# Substitutions in a minibinder against nitrilotriacetate monooxygenase

Target, nitrilotriacetate monooxygenase from Pseudomonadota: MNAAQTSPDLAAHDLVDDFKAAMRLLAASVTIITAGQKEARRGLTATAVCSLSMTPPSMLVCVNRLGEAHAAITSTGAFCVNILAETDEEIAKRFAGHGGAVGQDKFLDADWLELATGSPALDSALVNIDCVVSEVTQTESHSVFFGTVKKVRLNPAKRPLLHFNRNFFSLPGQDDA

Starting binder: QQEFTEEEALKIYFNLIYNQWFYFGLDYPGNGKLSAEEEEKIYKRARRIIRYRVERGELKLRR

The predicted pose of the binder on its target:
């Protein structure tokens, strides 16, 4: 063990860098979180989502307070979690910042539905989970939005878009034998 | 209601964009280092996002 370092050349990894690297290794389903309507609609690609309870059906999402989606969720009191299909890689990249589009321009070139709350629901997605905000916990950098589920739309013949270690990928296919 | 100096906003949006590029492997070579050119690319995008949001009343800057 060598916990004490006295030389500049004996580097310990910065905790922040180690944590960022660790989070890339947490394999996850890719989502787009969307909120707002018309030209005020916003969204972000995210993996920081999880179910909370079945009684009532509820989930949470973690959203940076200065990200585009935060204000839209706050002002409407609603959001949709779009669990992406394997064919949604390009829109996932777009909502993560690839290609320079901002605001509602990210929504052009795809088909969007409205379910229960008016939040945009991606037509091509594997699952849309449309929520009304029930509670918000705010930290210095992020809000955790808790949502009561009002509508679920499923496309169960589709397969999920996954992320691991800086790569998007699909589950191995049934016909990969 | 979110009020930042321009410098604070730039730092925050730079990190937001960088973290997304780092995490998802977007428009970033993946070697763990940013060239001055890449760094300036992220700053340009941060300034564009800030301007867009200020013009729409979604972000307020203070001195």
């Amino acid at each position: 063990m060598n916990a004490a370092q006295t030389s500049p050349d004996l580097a310990a990894h910065d905790l922040v860098d180690d944590f960022k690297a660790a989070m890339r290794l947490l394999a996850a389903s890719v989502t787009i979180i969307t909120a707002g309507q018309k030209e005020a609609r916003r969204g972000l690609t995210a993996t920081a989502v999880c179910s909370l309870s079945m009684t009532p059906p509820s989930m949470l999402v973690c959203v940076n307070r200065l990200g585009e989606a935060h204000a839209a969720i706050t002002s409407t009191g609603a959001f949709c979690v779009n669990i992406l299909a394997e064919t949604d890689e390009e829109i996932a990249k777009r909502f993560a910042g690839h290609g320079g589009a901002v605001g509602q321009d990210k929504f052009l070139d795809a088909d969007w539905l409205e379910l229960a709350t008016g939040s945009p629901a991606l037509d091509s997605a594997l699952v849309n989970i449309d929520c009304v905000v029930s509670e918000v916990t705010q930290t210095e950098s992020h809000s955790v939005f808790f949502g009561t589920v009002k509508k679920v739309r499923l496309n169960p013949a589709k397969r999920p878009l996954l992320h691991f270690n800086r790569n998007f990928f699909s589950l191995p296919g049934q016909d990969d034998a | 209601q979110q009020e930042f100096t321009e410098e604070e906003a730039l730092k925050i949006y730079f990190n937001l964009i960088y973290n997304q590029w780092f995490y998802f492997g977007l428009d970033y070579p993946g070697n763990g280092k940013l060239s001055a050119e890449e760094e300036e690319k992220i700053y340009k995008r941060a300034r564009r996002i800030i301007r867009y949001r200020v013009e729409r009343g979604e972000l307020k800057l203070r001195r």

All structures and binding outcomes here were predicted by computer rather than measured.

## The first helix and target His163, Leu66 and Arg24

The first design put leucine in place of binder Tyr23, and predicted affinity was lower. The tyrosine had rested against target Arg24 and His163 and hydrogen-bonded to target Thr47 and His163. Leucine lacks both ring and hydroxyl, which may explain the loss, but the variant could not be placed reliably, so its contacts were unknown.

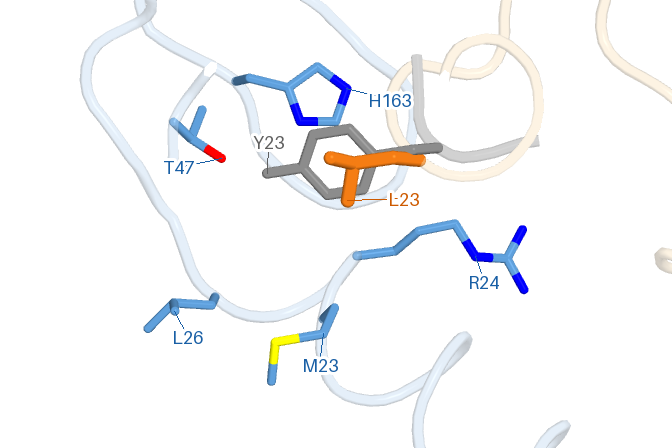
Leucine (orange, new) in place of binder Tyr23 (gray, old), with target Arg24, Thr47 and His163 in blue. Here and below, any dashes link polar atoms that lie close in one sampled model; a bond that most other predictions lack is treated as absent in the text.

Histidine in place of binder Phe24 was predicted to impair binding. The phenyl ring had sat among target Thr45, Ala96, His163 and Phe168. A smaller, polar ring plausibly suited this largely nonpolar pocket less well, though the variant's binding mode was too uncertain to check.

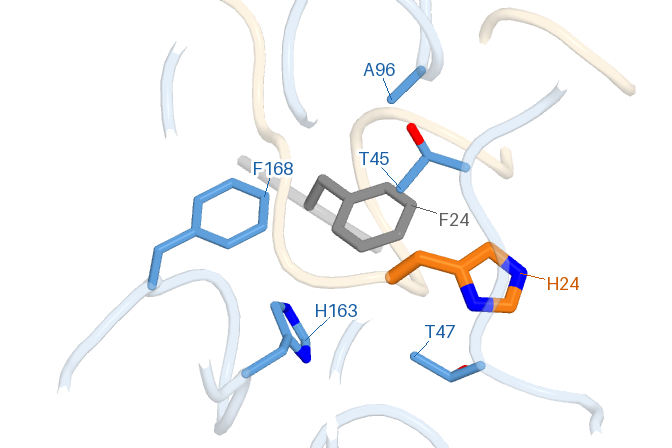
Histidine in place of binder Phe24, overlaid on the parent's pose, with target Thr45, Ala96, His163 and Phe168.

Lysine in place of binder Tyr13 was predicted to be tolerated, with about the same result as the parent sequence. It kept the hydrogen bond to the backbone of target Leu66 but gave up the tyrosine's packing there, suggesting that the ring was dispensable. The substitution was not kept.

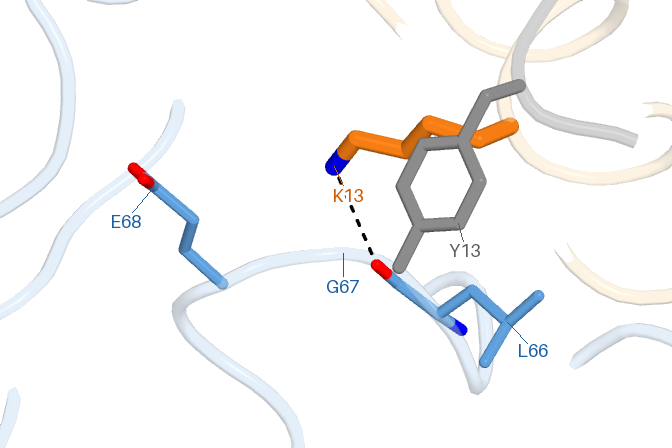
Lysine in place of binder Tyr13, near target Leu66, Gly67 and Glu68.

With aspartate in place of binder Phe22, predicted affinity was much higher. Phenylalanine had lain against target Lys20 and Arg24, both positively charged. Aspartate formed a salt bridge with that arginine and preserved the backbone hydrogen bond to target Arg166. A complementary charge probably served this basic patch better than a hydrophobic ring. This design became the parent sequence.

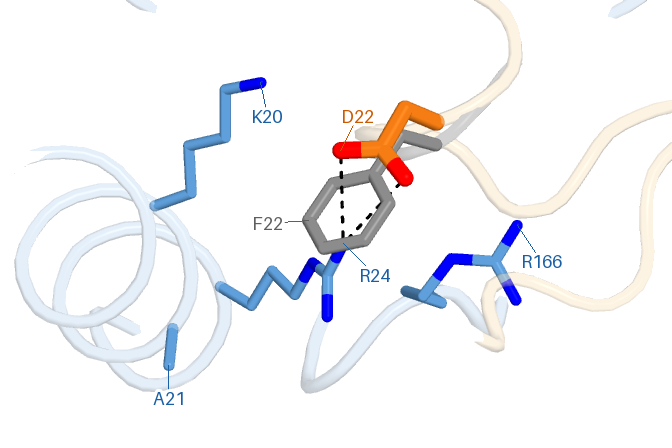
Aspartate in place of binder Phe22, with target Lys20, Arg24 and Arg166.

## Target loops around Leu66 and Gly100

Tyrosine in place of binder Leu16 left the modelled interface about as good as before. Leucine had contacted target Asn64 and Leu66, and the larger ring also reached target Gly67. Meanwhile, binder Tyr13, Gln20 and Trp21 lost hydrogen bonds to the target backbone, perhaps cancelling any gain. The parent sequence stood.

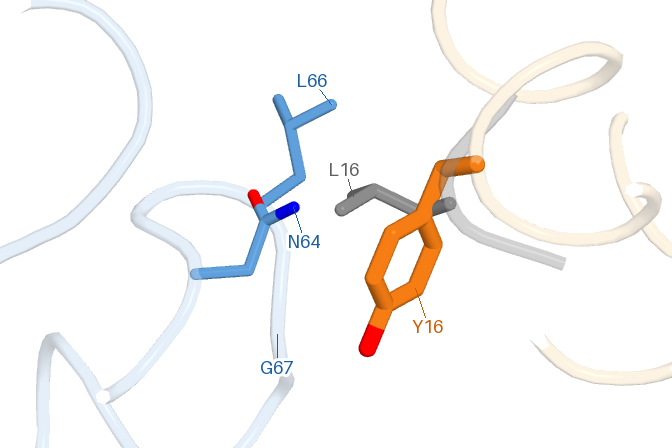
Tyrosine in place of binder Leu16, beside target Asn64, Leu66 and Gly67.

In the second helix, tyrosine in place of binder Arg45 was predicted to be advantageous. Arginine had hydrogen-bonded to the backbone of target Gly97, Gly99 and Ala101, but its positive charge lay close to target Lys106. Tyrosine instead settled against target Gly99 and Gly100. Glycines leave the backbone exposed to a flat ring, and this fit, with relief of the repulsion, may have outweighed the lost bonds. Binder Tyr45 joined Asp22 in the parent sequence.

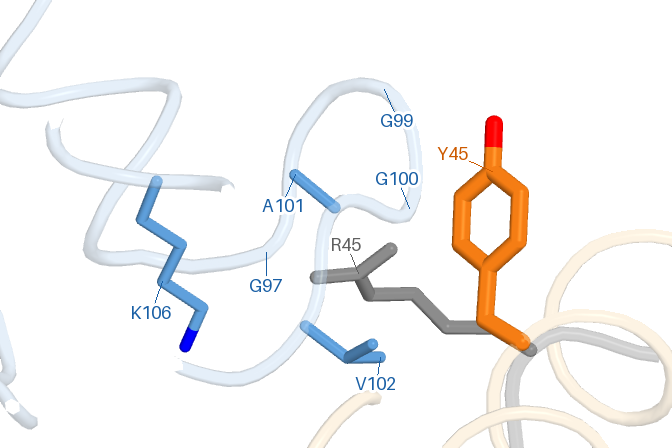
Tyrosine in place of binder Arg45, with target Gly97, Gly99, Gly100, Ala101 and Lys106.

## The end of the first helix and the adjoining loop

The next design combined histidine in place of binder Tyr13, alanine in place of Asp22 and leucine in place of Gly25. The modelled interface deteriorated sharply. Histidine made no lasting contact where tyrosine had bonded to target Leu66, and alanine kept the backbone bond to target Arg166 but could not pair with target Arg24. Leucine gained contact with target Lys93 and His98. The missing salt bridge was a likely contributor, although the effects could not be separated. None of these substitutions was kept.

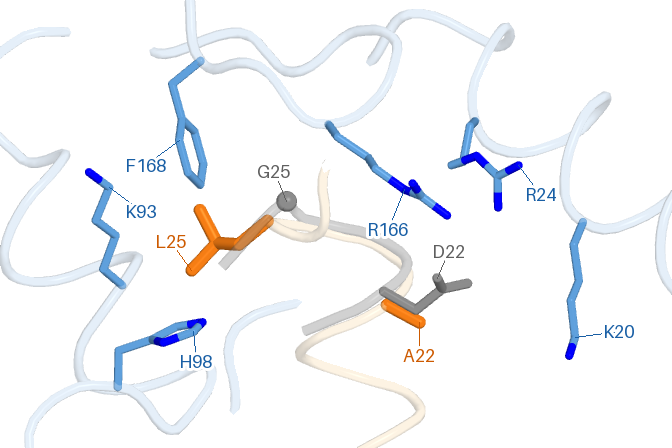
Alanine in place of binder Asp22 and leucine in place of Gly25, with target Arg24, Lys93, His98 and Arg166.

Methionine in place of binder Phe24 was predicted to be damaging and was dropped. It still touched target Thr45, His163 and Phe168, but no longer Thr47 or Ala96, and neighbouring binder Tyr23 lost a hydrogen bond to target His163. Together with the histidine result, this suggested that the pocket needed a broad, nonpolar ring, with neither hydrophobicity nor aromaticity enough alone.

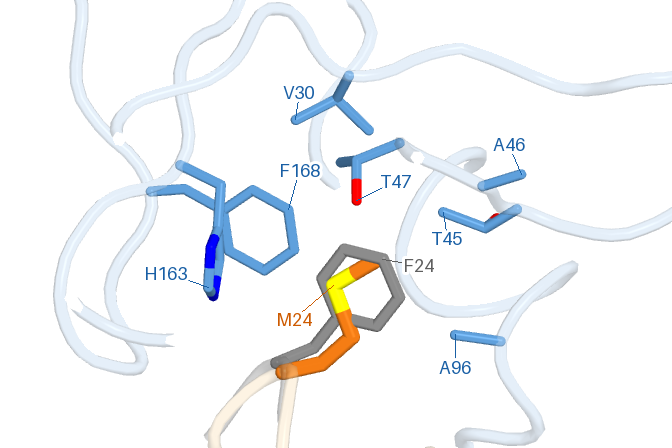
Methionine in place of binder Phe24, among target Thr45, Thr47, Ala96, His163 and Phe168.

Predicted affinity was lower with tyrosine in place of binder Ile12, threonine in place of Tyr23 and glutamate in place of Arg53. The new tyrosine met target Leu66 as isoleucine had. Threonine retained only the backbone bond to target His163, its hydroxyl presumably too close to the helix to reach the old partners. Glutamate gave up arginine's bond to the backbone of target Leu66 and brought a negative charge near target Glu68. Either of the latter substitutions could have contributed, and the parent sequence was retained.

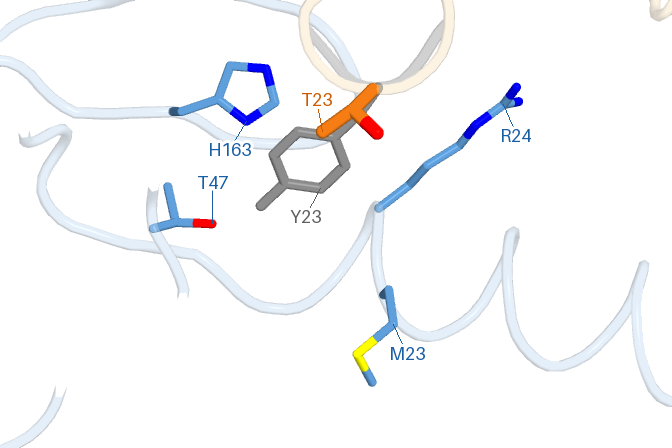
Threonine in place of binder Tyr23, with target Arg24, Thr47 and His163.

Lysine in place of binder Asp27, in the loop, was predicted to impair binding and was not adopted. Aspartate had hydrogen-bonded to target His98, whereas lysine found no stable partner. Binder Trp21 and Tyr28 also lost backbone bonds to target Arg166. A short hydrogen-bond acceptor may have helped to hold this loop in position.

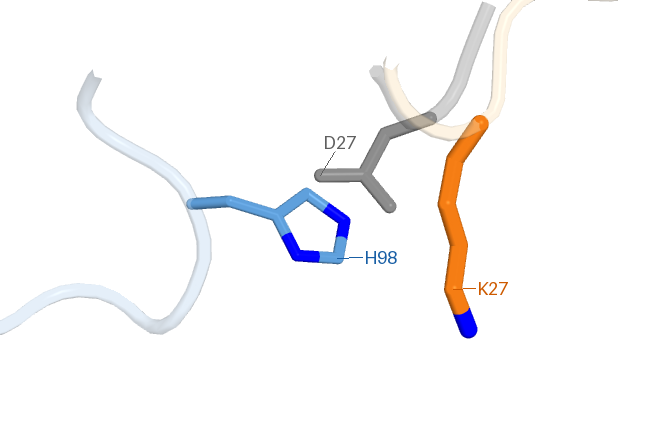
Lysine in place of binder Asp27, near target His98.

With isoleucine in place of binder Tyr23, the modelled interface deteriorated. The backbone bond to target His163 survived, but the packing against target Arg24 and His163 and the side-chain bonds to Thr47 and His163 disappeared. Like leucine and threonine, isoleucine apparently could not replace a long ring tipped with a hydroxyl. The tyrosine stayed.

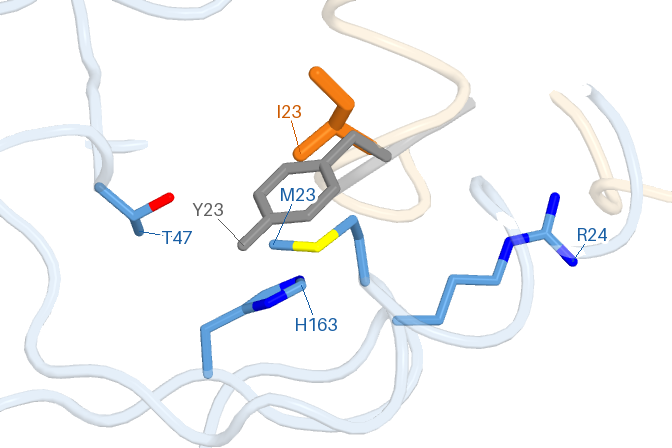
Isoleucine in place of binder Tyr23, with target Arg24, Thr47 and His163.

## The surface around target Asn64 and Leu66

Leucine in place of binder Gln2, tyrosine in place of Leu16 and valine in place of Ile49 were together predicted to improve binding. Glutamine had made no persistent contact, while leucine lay against target Arg65 and Leu66. Tyrosine again added target Gly67 to the contacts with Asn64 and Leu66. Valine only grazed target Glu68 and Val102, where isoleucine had been seated against Val102.

Fuller cover of the hydrophobic target Leu66 was a plausible reason, but no single substitution could be credited, and binder Tyr16 alone had been neutral in an earlier parent sequence. All three were carried forward.

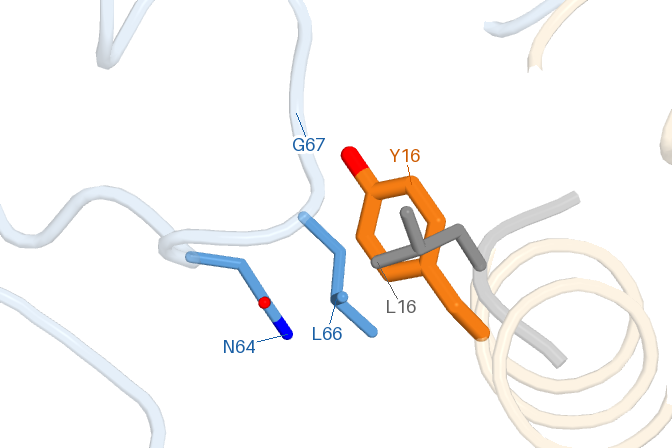
Tyrosine in place of binder Leu16, against target Asn64, Leu66 and Gly67.

A design with threonine in place of binder Tyr16, histidine in place of Asp27 and phenylalanine in place of Arg56 had lower predicted affinity. Threonine only brushed target Asn64 and no longer reached Leu66 or Gly67. Histidine, like lysine before it, lost the bond to target His98. Phenylalanine removed a like charge near target Arg42, but made only glancing contact with that residue and target Glu39. Contact thinned at each site, so the cause could not be singled out. The parent sequence stood.

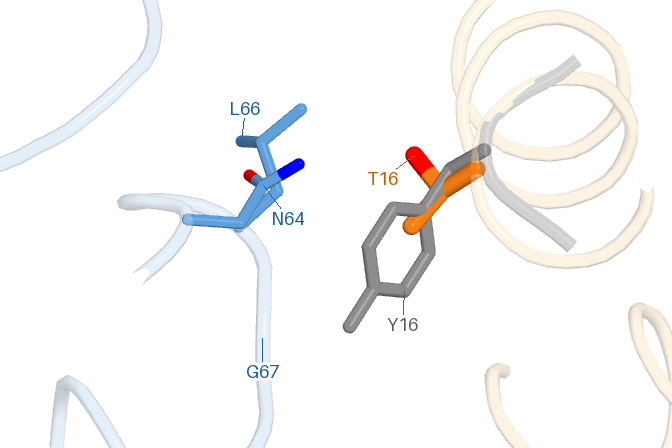
Threonine in place of binder Tyr16, near target Asn64, Leu66 and Gly67.

## Contacts near target Gly100, Arg166 and His163

Leucine in place of binder Arg48 left predicted affinity essentially unchanged. Arginine had bonded to the backbone of target Gly100 and lain along Gly100 and Val102, both of which leucine scarcely reached. The contacts did not explain why this cost so little. The substitution was not kept.

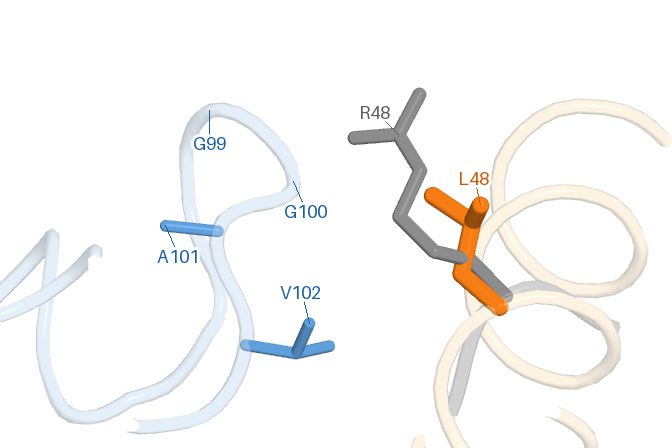
Leucine in place of binder Arg48, beside target Gly100 and Val102.

Proline in place of binder Tyr28 was predicted to be tolerated, with no clear gain, and was not adopted. The backbone hydrogen bond to target Arg166 gave way to a faint contact, suggesting that this bond was not essential.

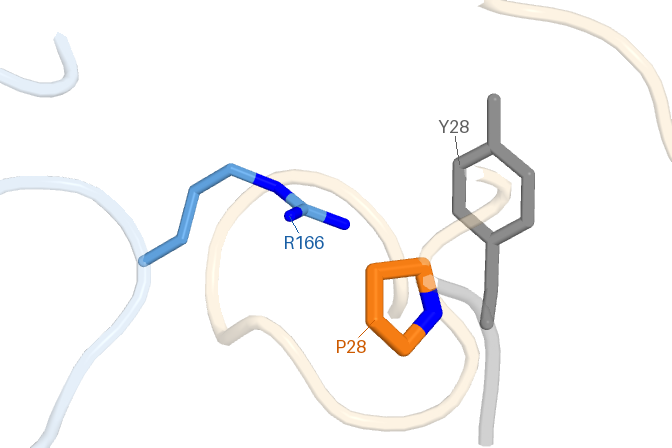
Proline in place of binder Tyr28, next to target Arg166.

Leucine in place of binder Tyr13, leucine in place of Tyr23 and proline in place of Tyr28 were together predicted to be severely damaging. Binder Leu13 still touched target Leu66 but could not hydrogen-bond to its backbone. Binder Leu23 nestled against target Met23, Arg24 and His163 and kept its backbone bond, yet lacked the hydroxyl's bonds to target Thr47 and His163. Proline again lost the bond to target Arg166.

Since proline alone had been neutral, the leucines were the likelier causes. Position 23 in particular fitted the earlier results, suggesting that packing there could not stand in for polar contacts.

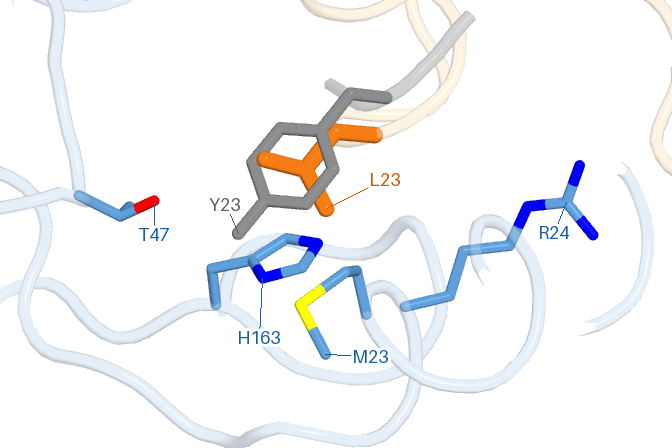
Leucine in place of binder Tyr23, with target Met23, Arg24, Thr47 and His163.

## What the predictions favored

The best design overall carried binder Leu2, Tyr16, Asp22, Tyr45 and Val49. Its interface was confidently modelled, and its predicted affinity was much higher than that of the starting binder.

Final sequence: QLEFTEEEALKIYFNYIYNQWDYFGLDYPGNGKLSAEEEEKIYKYARRVIRYRVERGELKLRR

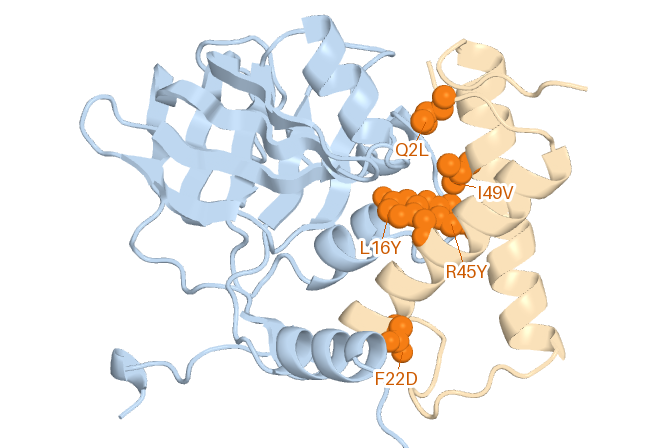
The whole final complex, with the target in pale blue, the binder in pale orange and side chains differing from the start as orange spheres.

The predictions favored an acidic residue at binder position 22, where aspartate ultimately paired with target Arg24 and Arg166. Beside it, they favored tyrosine at 23 for hydrogen bonds to target Thr47 and His163, and phenylalanine at 24 for the pocket formed by target Thr45, Ala96, His163 and Phe168. Aspartate at binder position 27 suited target His98, and an uncharged ring at 45 suited the target's glycine-rich loop.

Around target Leu66, the predictions leaned toward bulky side chains at binder positions 2 and 16, though the evidence came from combined substitutions. They also leaned toward a long hydrogen-bond donor at 13, either tyrosine or lysine. Binder positions 28 and 48 each tolerated a very different side chain.

The predictions argued against aliphatic or short side chains at binder position 23, histidine or methionine at 24, and lysine at 27. More tentatively, they discouraged like charges close to target Lys106 or Glu68.